The target, a transcriptional regulator from an unclassified Microbacterium, poses a problem of mixed chemistry. Its site is largely helical, with aromatic and aliphatic side chains lying close to charged ones. A binder must shield nonpolar surface from water without leaving buried charges unpaired.

Target sequence: MSRAESTDPVARLNDTFAPSVAFGLMAVLNDGADLEVETLRRIFPGDADGLRDAIRRLEAQRFVVVDRRLLRATGGDWVRTTPKGRAAFAAHLAALREIAWADEG

The starting design is an 86-residue minibinder with four helices: MPSEADFDAAFRALWASSSDRREFRRAAAELRARFSRRFMERFERRQERRVYDRLRGRLPDSKAARYARGFVFFVFDPGDVLLRAR

Backbone model:
């Protein structure tokens, strides 16, 4: 009772993941795979600025690492999640799960 | 034909038990493949509406919609999105 009220799943949602592109980035990168920004642009077409903003947003929280290999001749930016980012996203998904299936508990 | 409730229960059990995200994604794809595309699209829309309805009134409507969309996106295989991007 009181613990359920103090641990309300709506209060545990993380605003970092509220923008659709930021959520989608974490969902796509969830397995720890590196993806090139160009590949991510194909996944999230028509919003290059939104994608850039989402990557910057996630990087600022240290949820992703951007590998900027500007010294390589064929360099492009690559993005992957961090353990911190994966843990934060898992907690967010757990809160969403509780909201979606609240009748179970 | 399997019911929506049967799929929902199986998927919830899979999500609750998975600690390995790669294995979860593989198992979820296998479960999903046993149902028609039309069934899965209808199920996705119902889940999105359900989550949205539970959030609206507690959050601004636009934020509730974004969270509901995120839930459905994660549940229903972002891996297919990667394949289409190639």
């Amino acid at each position: 009772m009181s613990r359920a009220e103090s641990t309300d799943p709506v209060a545990r949602l993380n605003d970092t993941f509220a923008p659709s592109v930021a959520f989608g980035l974490m969902a796509v990168l969830n397995d720890g795979a590196d993806l090139e920004v160009e590949t991510l642009r194909r996944i999230f077409p028509g919003d290059a600025d939104g994608l850039r903003d989402a990557i910057r947003r996630l990087e600022a929280q240290r949820f992703v690492v951007v590998d900027r290999r500007l010294l390589r001749a064929t360099g492009g930016d690559w993005v992957r999640t961090t353990p911190k980012g994966r843990a934060a996203f898992a907690a967010h998904l757990a809160a969403l799960r509780e909201i979606a299936w609240a009748d179970e508990g | 034909m399997p019911s929506e409730a049967d799929f929902d229960a199986a998927f919830r059990a899979l999500w609750a038990s998975s600690s390995d995200r790669r294995e979860f994604r593989r198992a979820a794809a296998e479960l999903r493949a046993r149902f028609s595309r039309r069934f899965m699209e209808r199920f996705e829309r119902r889940q999105e509406r359900r989550v949205y309805d539970r959030l609206r009134g507690r959050l601004p409507d636009s934020k509730a919609a974004r969270y509901a969309r995120g839930f459905v996106f994660f549940v229903f295989d972002p891996g297919d999105v990667l394949l289409r991007a190639r």

All structures and outcomes here are computed rather than measured, with the effect of each substitution judged from how a structure prediction model scores the interface. Every round starts from the best design so far and is compared with it, and substitutions are carried forward only where stated.

## Round 1: R12Q

R12Q, in binder helix 1, gives a poorer predicted binder. Glutamine still lies against target W101 and E104, but it cannot reproduce the arginine's salt bridge to E104. Binder W15 also loses contact with target W101, and either loss may contribute.

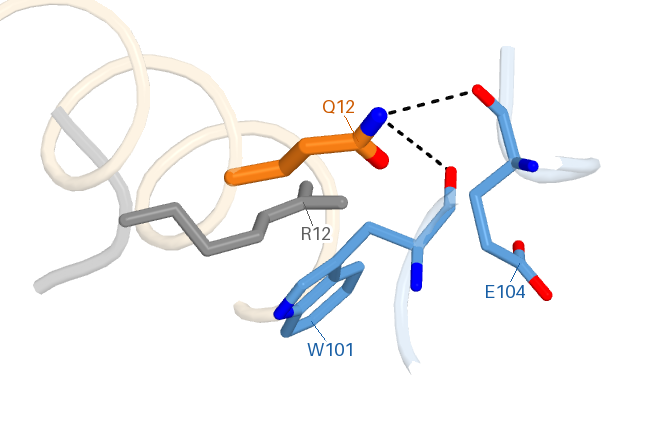
R12Q beside target W101 and E104, with the old side chain in gray, the new one in orange and target residues in blue. Only one of the repeated predictions is pictured each time, with dashes for its possible hydrogen bonds; the description keeps to bonds found in a majority of the models.

## Round 2: F74W

F74W, in helix 4, leaves the design about level by the score. Tryptophan meets the same nonpolar patch as phenylalanine, made of target F23, A27, F89 and L93. The patch seems to accept a larger ring without rewarding it, and F74 stays.

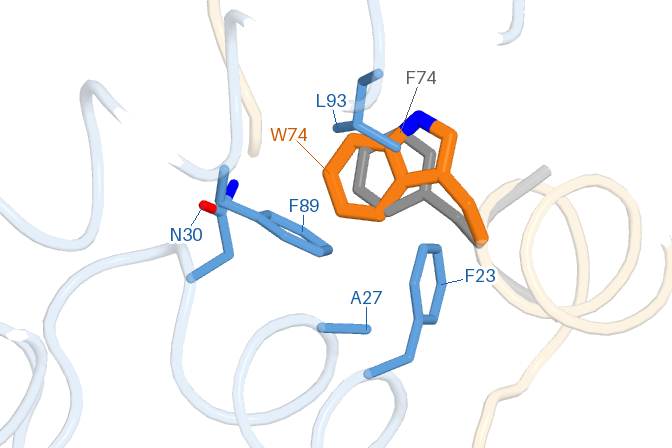
F74W among target F23, A27, N30, F89 and L93.

## Round 3: D8F, A9R, A16D

With D8F, A9R and A16D in helix 1, the design is a better predicted binder. Position 8 trades a hydrogen bond to target W101 for packing against W101 and E104. D16 forms a salt bridge with target R97, which alanine hardly reached, while R9 finds no lasting partner.

Elsewhere, binder Q47 gains a hydrogen bond to target W101, although binder R12 now sits near the like charge of target R97. The new ring and charge pair are plausible contributors, but neither is tested alone. All three substitutions are carried forward.

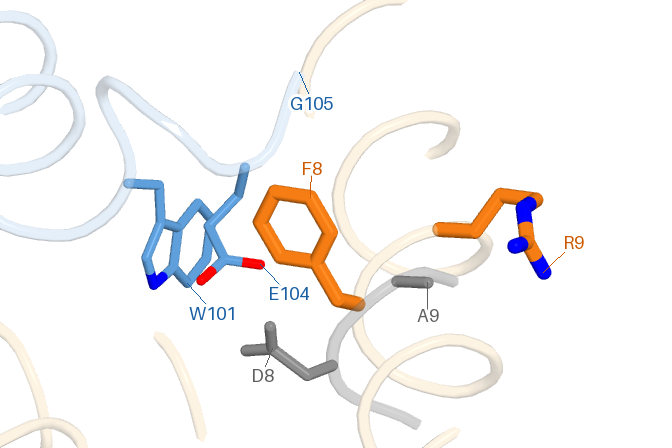
D8F and A9R with target W101, E104 and G105.

## Round 4: Q47D, F74E, L82K

Combining Q47D in helix 3 with F74E and L82K in helix 4 makes the design far inferior by the score. D47 loses the hydrogen bond to target W101, and K82 gives up leucine's contact with target V28. E74 keeps only target F23 and L93 from the nonpolar patch, where taking a carboxylate out of water is probably costly.

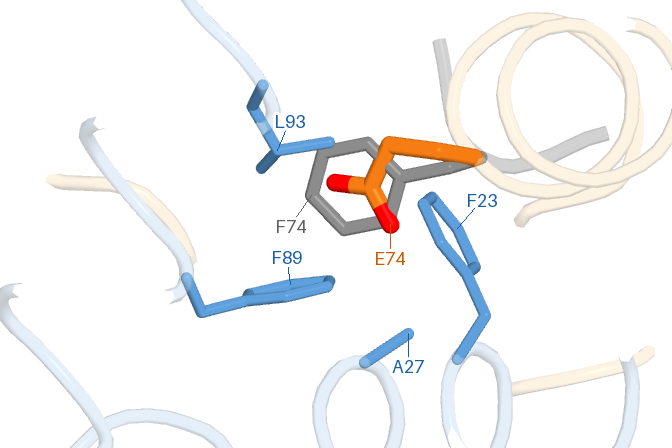
F74E with target F23, A27, F89 and L93.

## Round 5: L55D, K63F, R66F

A much poorer predicted binder results from L55D in helix 3 with K63F and R66F in helix 4. Beforehand, L55 rests on target I99, K63 pairs with target D15, and R66 only grazes the surface. The variant cannot be placed reliably, so its contacts are unknown. Putting a charge at a nonpolar contact and removing one from a salt bridge are both possible causes.

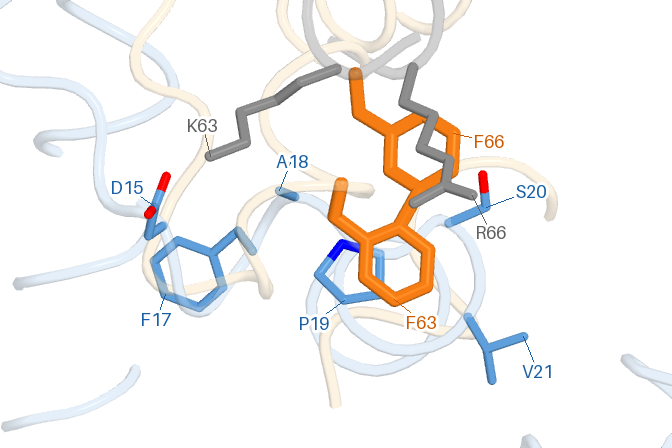
K63F and R66F near target D15, A18 and S20, with the variant laid onto the earlier design's pose.

## Round 6: F11K, W15M, R86W

F11K and W15M in helix 1, with R86W at the chain's end, prove far inferior by the score. K11 loses the ring's contact with target W101, while M15 still reaches target R97 and W101. Neither residue at position 86 engages the target steadily. Binder Q47 also loses its hydrogen bond to target W101, so poorer enclosure of that tryptophan is a reasonable explanation.

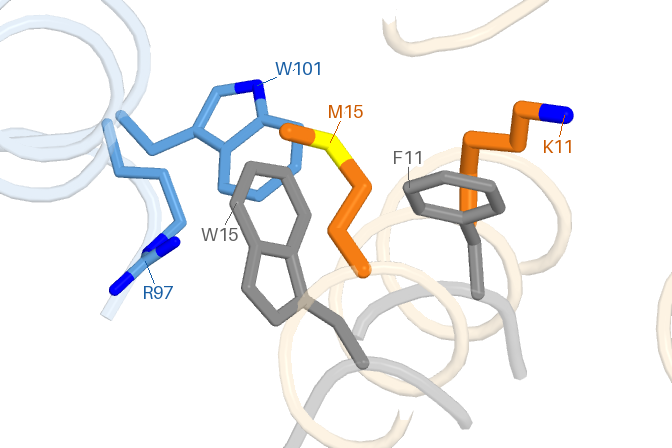
W15M and F11K with target R97 and W101, with the old binder laid onto the new pose.

## Round 7: R21P, G70A, V72S

The variant bearing R21P in helix 2 and G70A and V72S in helix 4 is a much poorer predicted binder. Proline gives up the arginine's contacts with target N30 and D31 and, lacking a backbone NH, may disturb its helix. A70 gains packing against target F23. Position 72 has no steady target contact before or after, so any effect there is probably indirect.

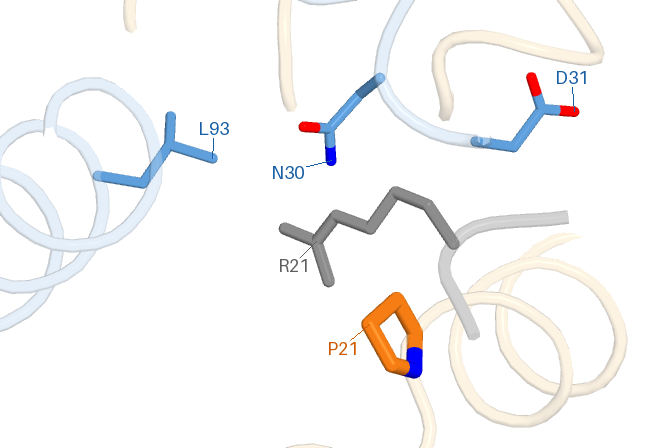
R21P with target N30, D31 and L93.

## Round 8: A29R

After A29R in helix 2, the design is essentially unchanged by the score. Neither side chain holds a contact with the target, and the small gains and losses of packing along helix 4 apparently have little net effect. Alanine is retained.

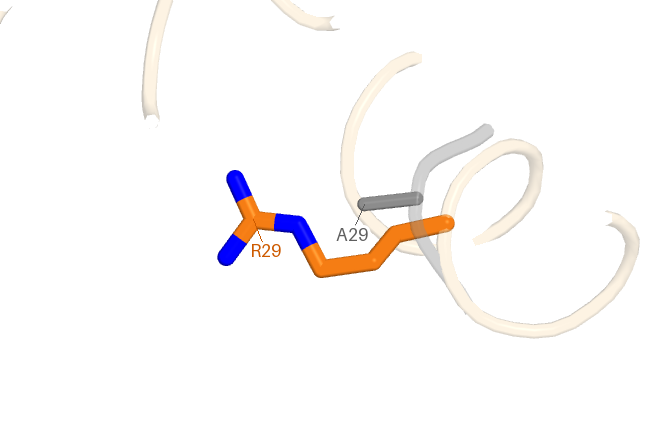
A29R, with no target residue close enough to be drawn.

## Round 9: K63Y

K63Y alone, in helix 4, yields a far poorer predicted binder. Lysine forms a salt bridge with target D15 and leans on target A18, whereas the tyrosine variant has no dependable modelled position. Round 5 also put a neutral ring here, and both results suggest that the site prefers a flexible positive side chain, though they do not separate lost charge from added bulk.

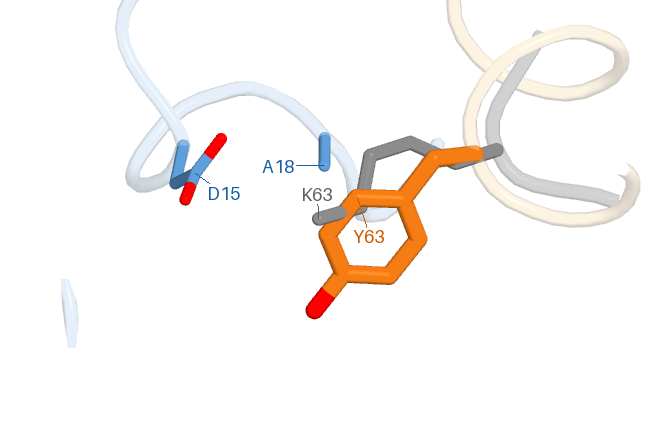
K63Y with target D15 and A18.

## Round 10: P78L

P78L, in helix 4, is superior by the score. In the best design so far, proline has no steady target contact, but leucine reaches target A27 and V28. A branched hydrocarbon suits these small nonpolar residues, and removing proline may also make the helix more regular. L78 is carried forward.

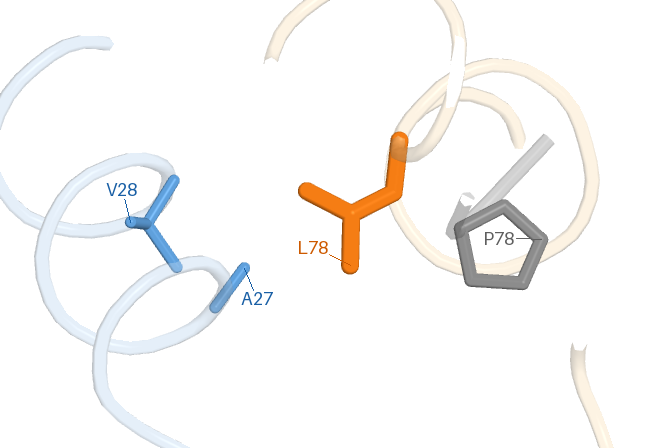
P78L with target A27 and V28.

## Round 11: R12A, Q47L, G70A

Together, R12A, Q47L and G70A, in helices 1, 3 and 4, make a far better predicted binder. A12 keeps contact with target W101 while removing a positive charge from beside target R97. L47 replaces a hydrogen bond to target W101 with nonpolar packing, and the methyl group of A70 meets target F23. All three are carried forward, and their contributions cannot be separated.

Removing R12 was harmful in round 1, perhaps because it then had a salt bridge to target E104, which it lacks by this round. G70A also appeared in round 7, which suggests that its companions caused that decline.

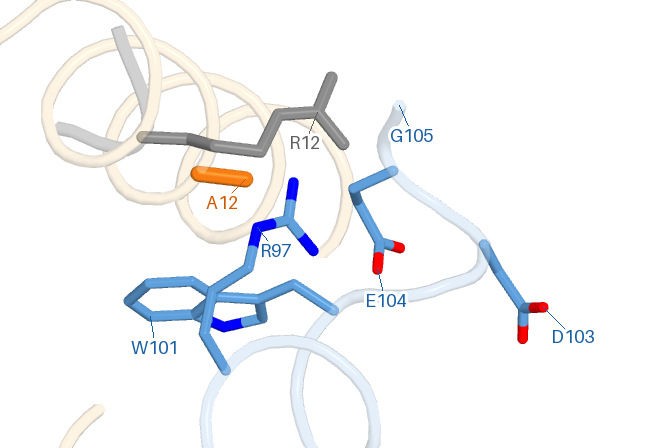
R12A with target R97, W101, D103 and E104.

## Round 12: F8A, R9K, F74L

F8A and R9K in helix 1, joined by F74L in helix 4, leave the design far inferior by the score. A8 no longer reaches target W101, and binder V75 loses that contact too. L74 keeps target F23 and L93 but not A27 or F89. Because K9 preserves the contact with target E104, the two missing rings are the likelier causes.

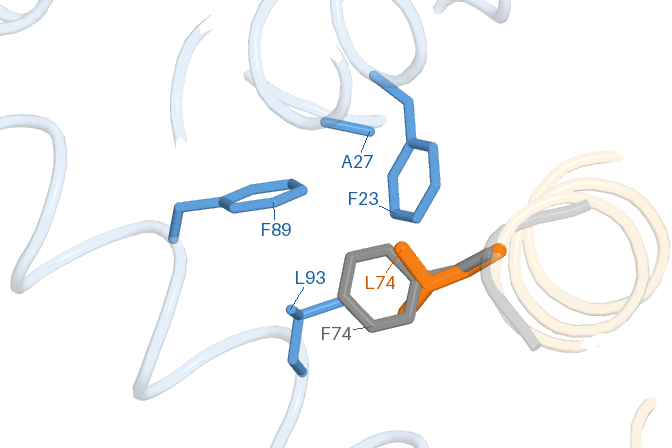
F74L with target F23, A27, F89 and L93.

## Round 13: R21P, Y67F, V81L

The design becomes a much poorer predicted binder with R21P in helix 2 and Y67F and V81L in helix 4. F67 remains against target L13, A18 and H92, but without a hydroxyl it loses the hydrogen bonds to target D15 and the backbone of N14. Positions 21 and 81 only brush the target before and after.

The hydroxyl may matter, but so may the proline, since R25 in the same binder helix loses its salt bridge to target D31.

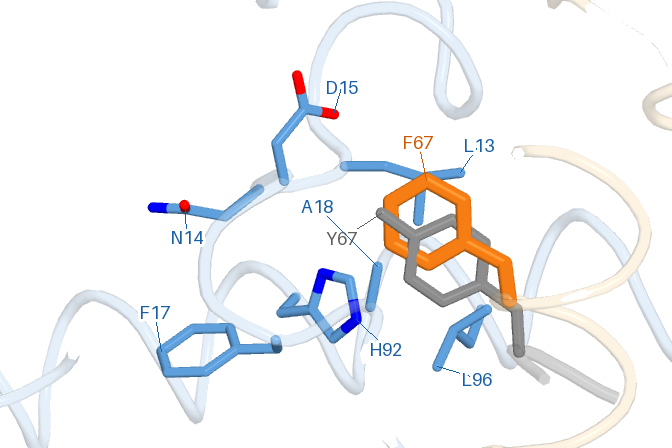
Y67F with target L13, N14, D15, A18 and H92.

## Round 14: W15F, R50V, Y67I

W15F, R50V and Y67I, in helices 1, 3 and 4, are far inferior by the score as a set. F15 falls short of target L93. V50 loses both a hydrogen bond to the backbone of target A100 and a salt bridge to target E104. I67 retains only target A18 and neither of tyrosine's hydrogen bonds. Each smaller side chain sheds contacts, so the penalty may be shared.

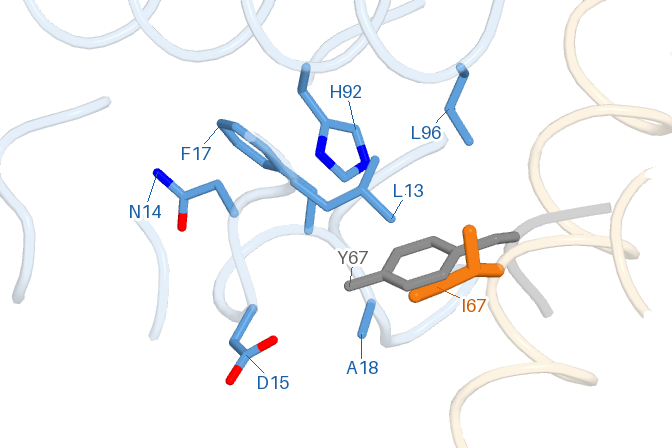
Y67I with target L13, N14, D15, A18 and H92.

## Round 15: R58K, F71K, V81A

Introducing R58K in the loop after helix 3, with F71K and V81A in helix 4, produces a far poorer predicted binder. F71 spans target L96, R97, A100 and W101, whereas lysine keeps only L96 and brings a charge to a largely nonpolar surface. K58 still touches target V10 but loses the salt bridge to target D8, so conserving charge need not conserve a pairing. A81 gains contact with target I43, apparently too little to compensate.

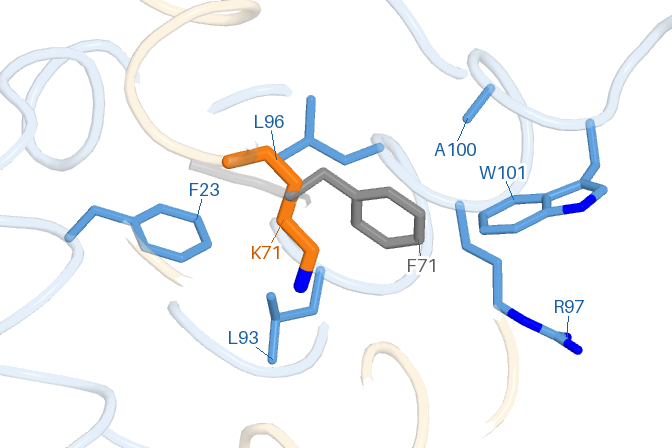
F71K with target L96, R97, A100 and W101.

## Round 16: R21T, F71L, F74Y

R21T in helix 2, with F71L and F74Y in helix 4, is inferior by the score. Leucine at 71, like lysine before it, reaches only target L96, suggesting that the ring's size matters as well as its nonpolar character. Y74 loses target F89, and position 21 stays at the margin of the interface.

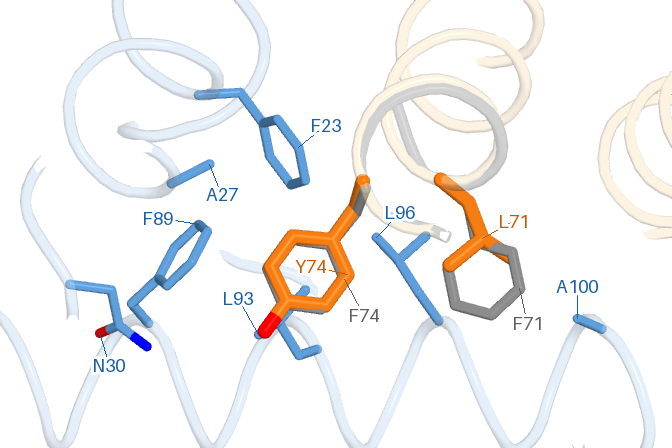
F74Y and F71L with target F23, A27, F89, L93, L96 and A100.

## Round 17: F8A, W15H, R86Q

A far poorer predicted binder follows from F8A and W15H in helix 1 and the terminal R86Q. A8 loses hold of target W101 and E104. Tryptophan at 15 covers target L93, R97 and W101, but the smaller, more polar histidine merely skims R97. Position 86 remains unengaged. Binder A12 and V75 also part from target W101, which again points to the value of enclosing that ring.

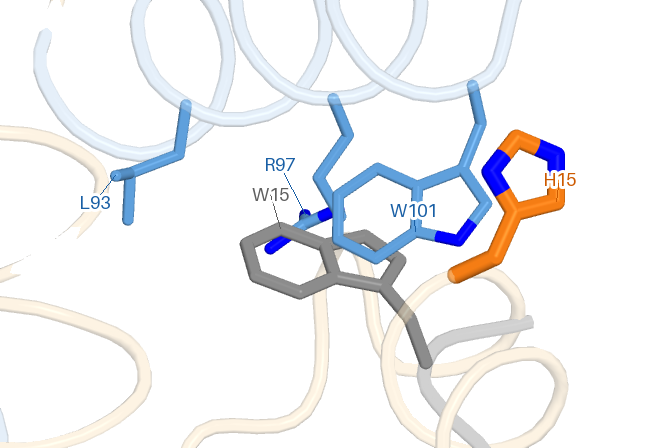
W15H with target L93, R97 and W101.

## Round 18: D16E, R58A, A85Q

With D16E in helix 1, R58A in the loop and A85Q in helix 4, the design is far inferior by the score. E16 preserves the salt bridge to target R97, and Q85 stays against target I43. The clearest local loss is at A58, which cannot pair with target D8 and scarcely reaches target V10. Helix 1 also loses some packing against target W101 and E104, so R58A may not be the only cause.

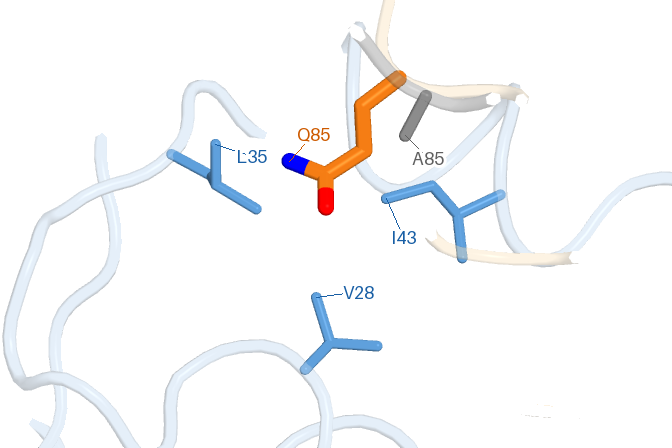
A85Q with target V28, L35 and I43.

## Round 19: L55F, R66M, F74Y

L55F in helix 3, with R66M and F74Y in helix 4, gives a much poorer predicted binder. F55 keeps target I99 but exchanges target V10 for L96, while neighboring binder R54 loses its hydrogen bond to the I99 backbone. The bulkier ring may shift helix 3. M66 gains contact with target A18, but Y74 again loses target F89, hinting that a hydroxyl fits this patch poorly.

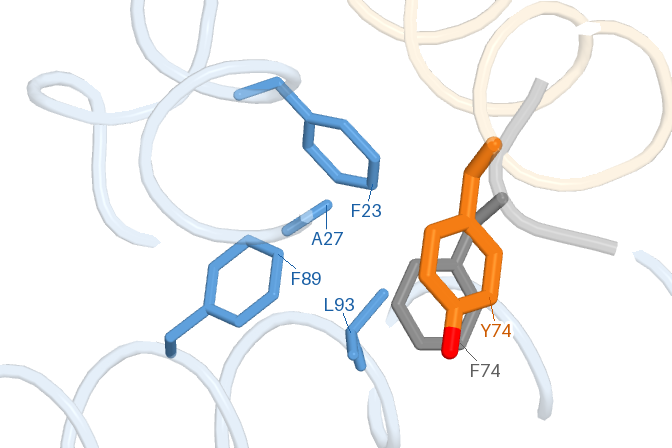
F74Y with target F23, A27, F89 and L93.

## The resulting design

The best design overall comes from round 11 and is a far better predicted binder than the start. It carries D8F, A9R, R12A, A16D, Q47L, G70A and P78L.

Final sequence: MPSEADFFRAFAALWDSSSDRREFRRAAAELRARFSRRFMERFERRLERRVYDRLRGRLPDSKAARYARAFVFFVFDLGDVLLRAR

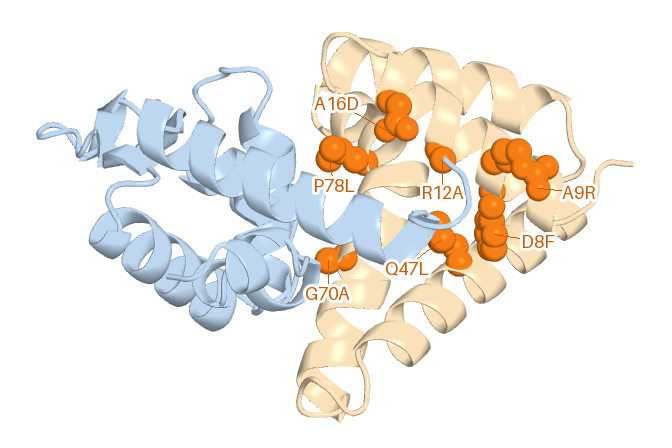
The whole final complex, with the target in pale blue, the binder in pale orange and side chains that differ from the start as orange spheres.

The predictions favor a nonpolar enclosure for target W101, built from aromatic binder residues at 8, 11, 15 and 71 and aliphatic ones at 12, 47 and 75. Along helix 4, they favor phenylalanine or tryptophan at 74 against target F23, A27, F89 and L93, with alanine nearby at 70 and leucine at 78 against target A27 and V28. Tyrosine at 67 supplies both packing and hydrogen bonds.

Around this core, the favored charges complement the target's: binder D16 with target R97, binder R50 with target E104, binder R58 with target D8, and binder K63 with target D15. Most of these preferences come from grouped substitutions, so they are less certain than those isolated at binder positions 63, 74 and 78.

The predictions argue against shrinking the core rings or replacing them with charges, placing tyrosine at binder position 74 or proline at 21, and removing the side chains that pair with the target's charged rim.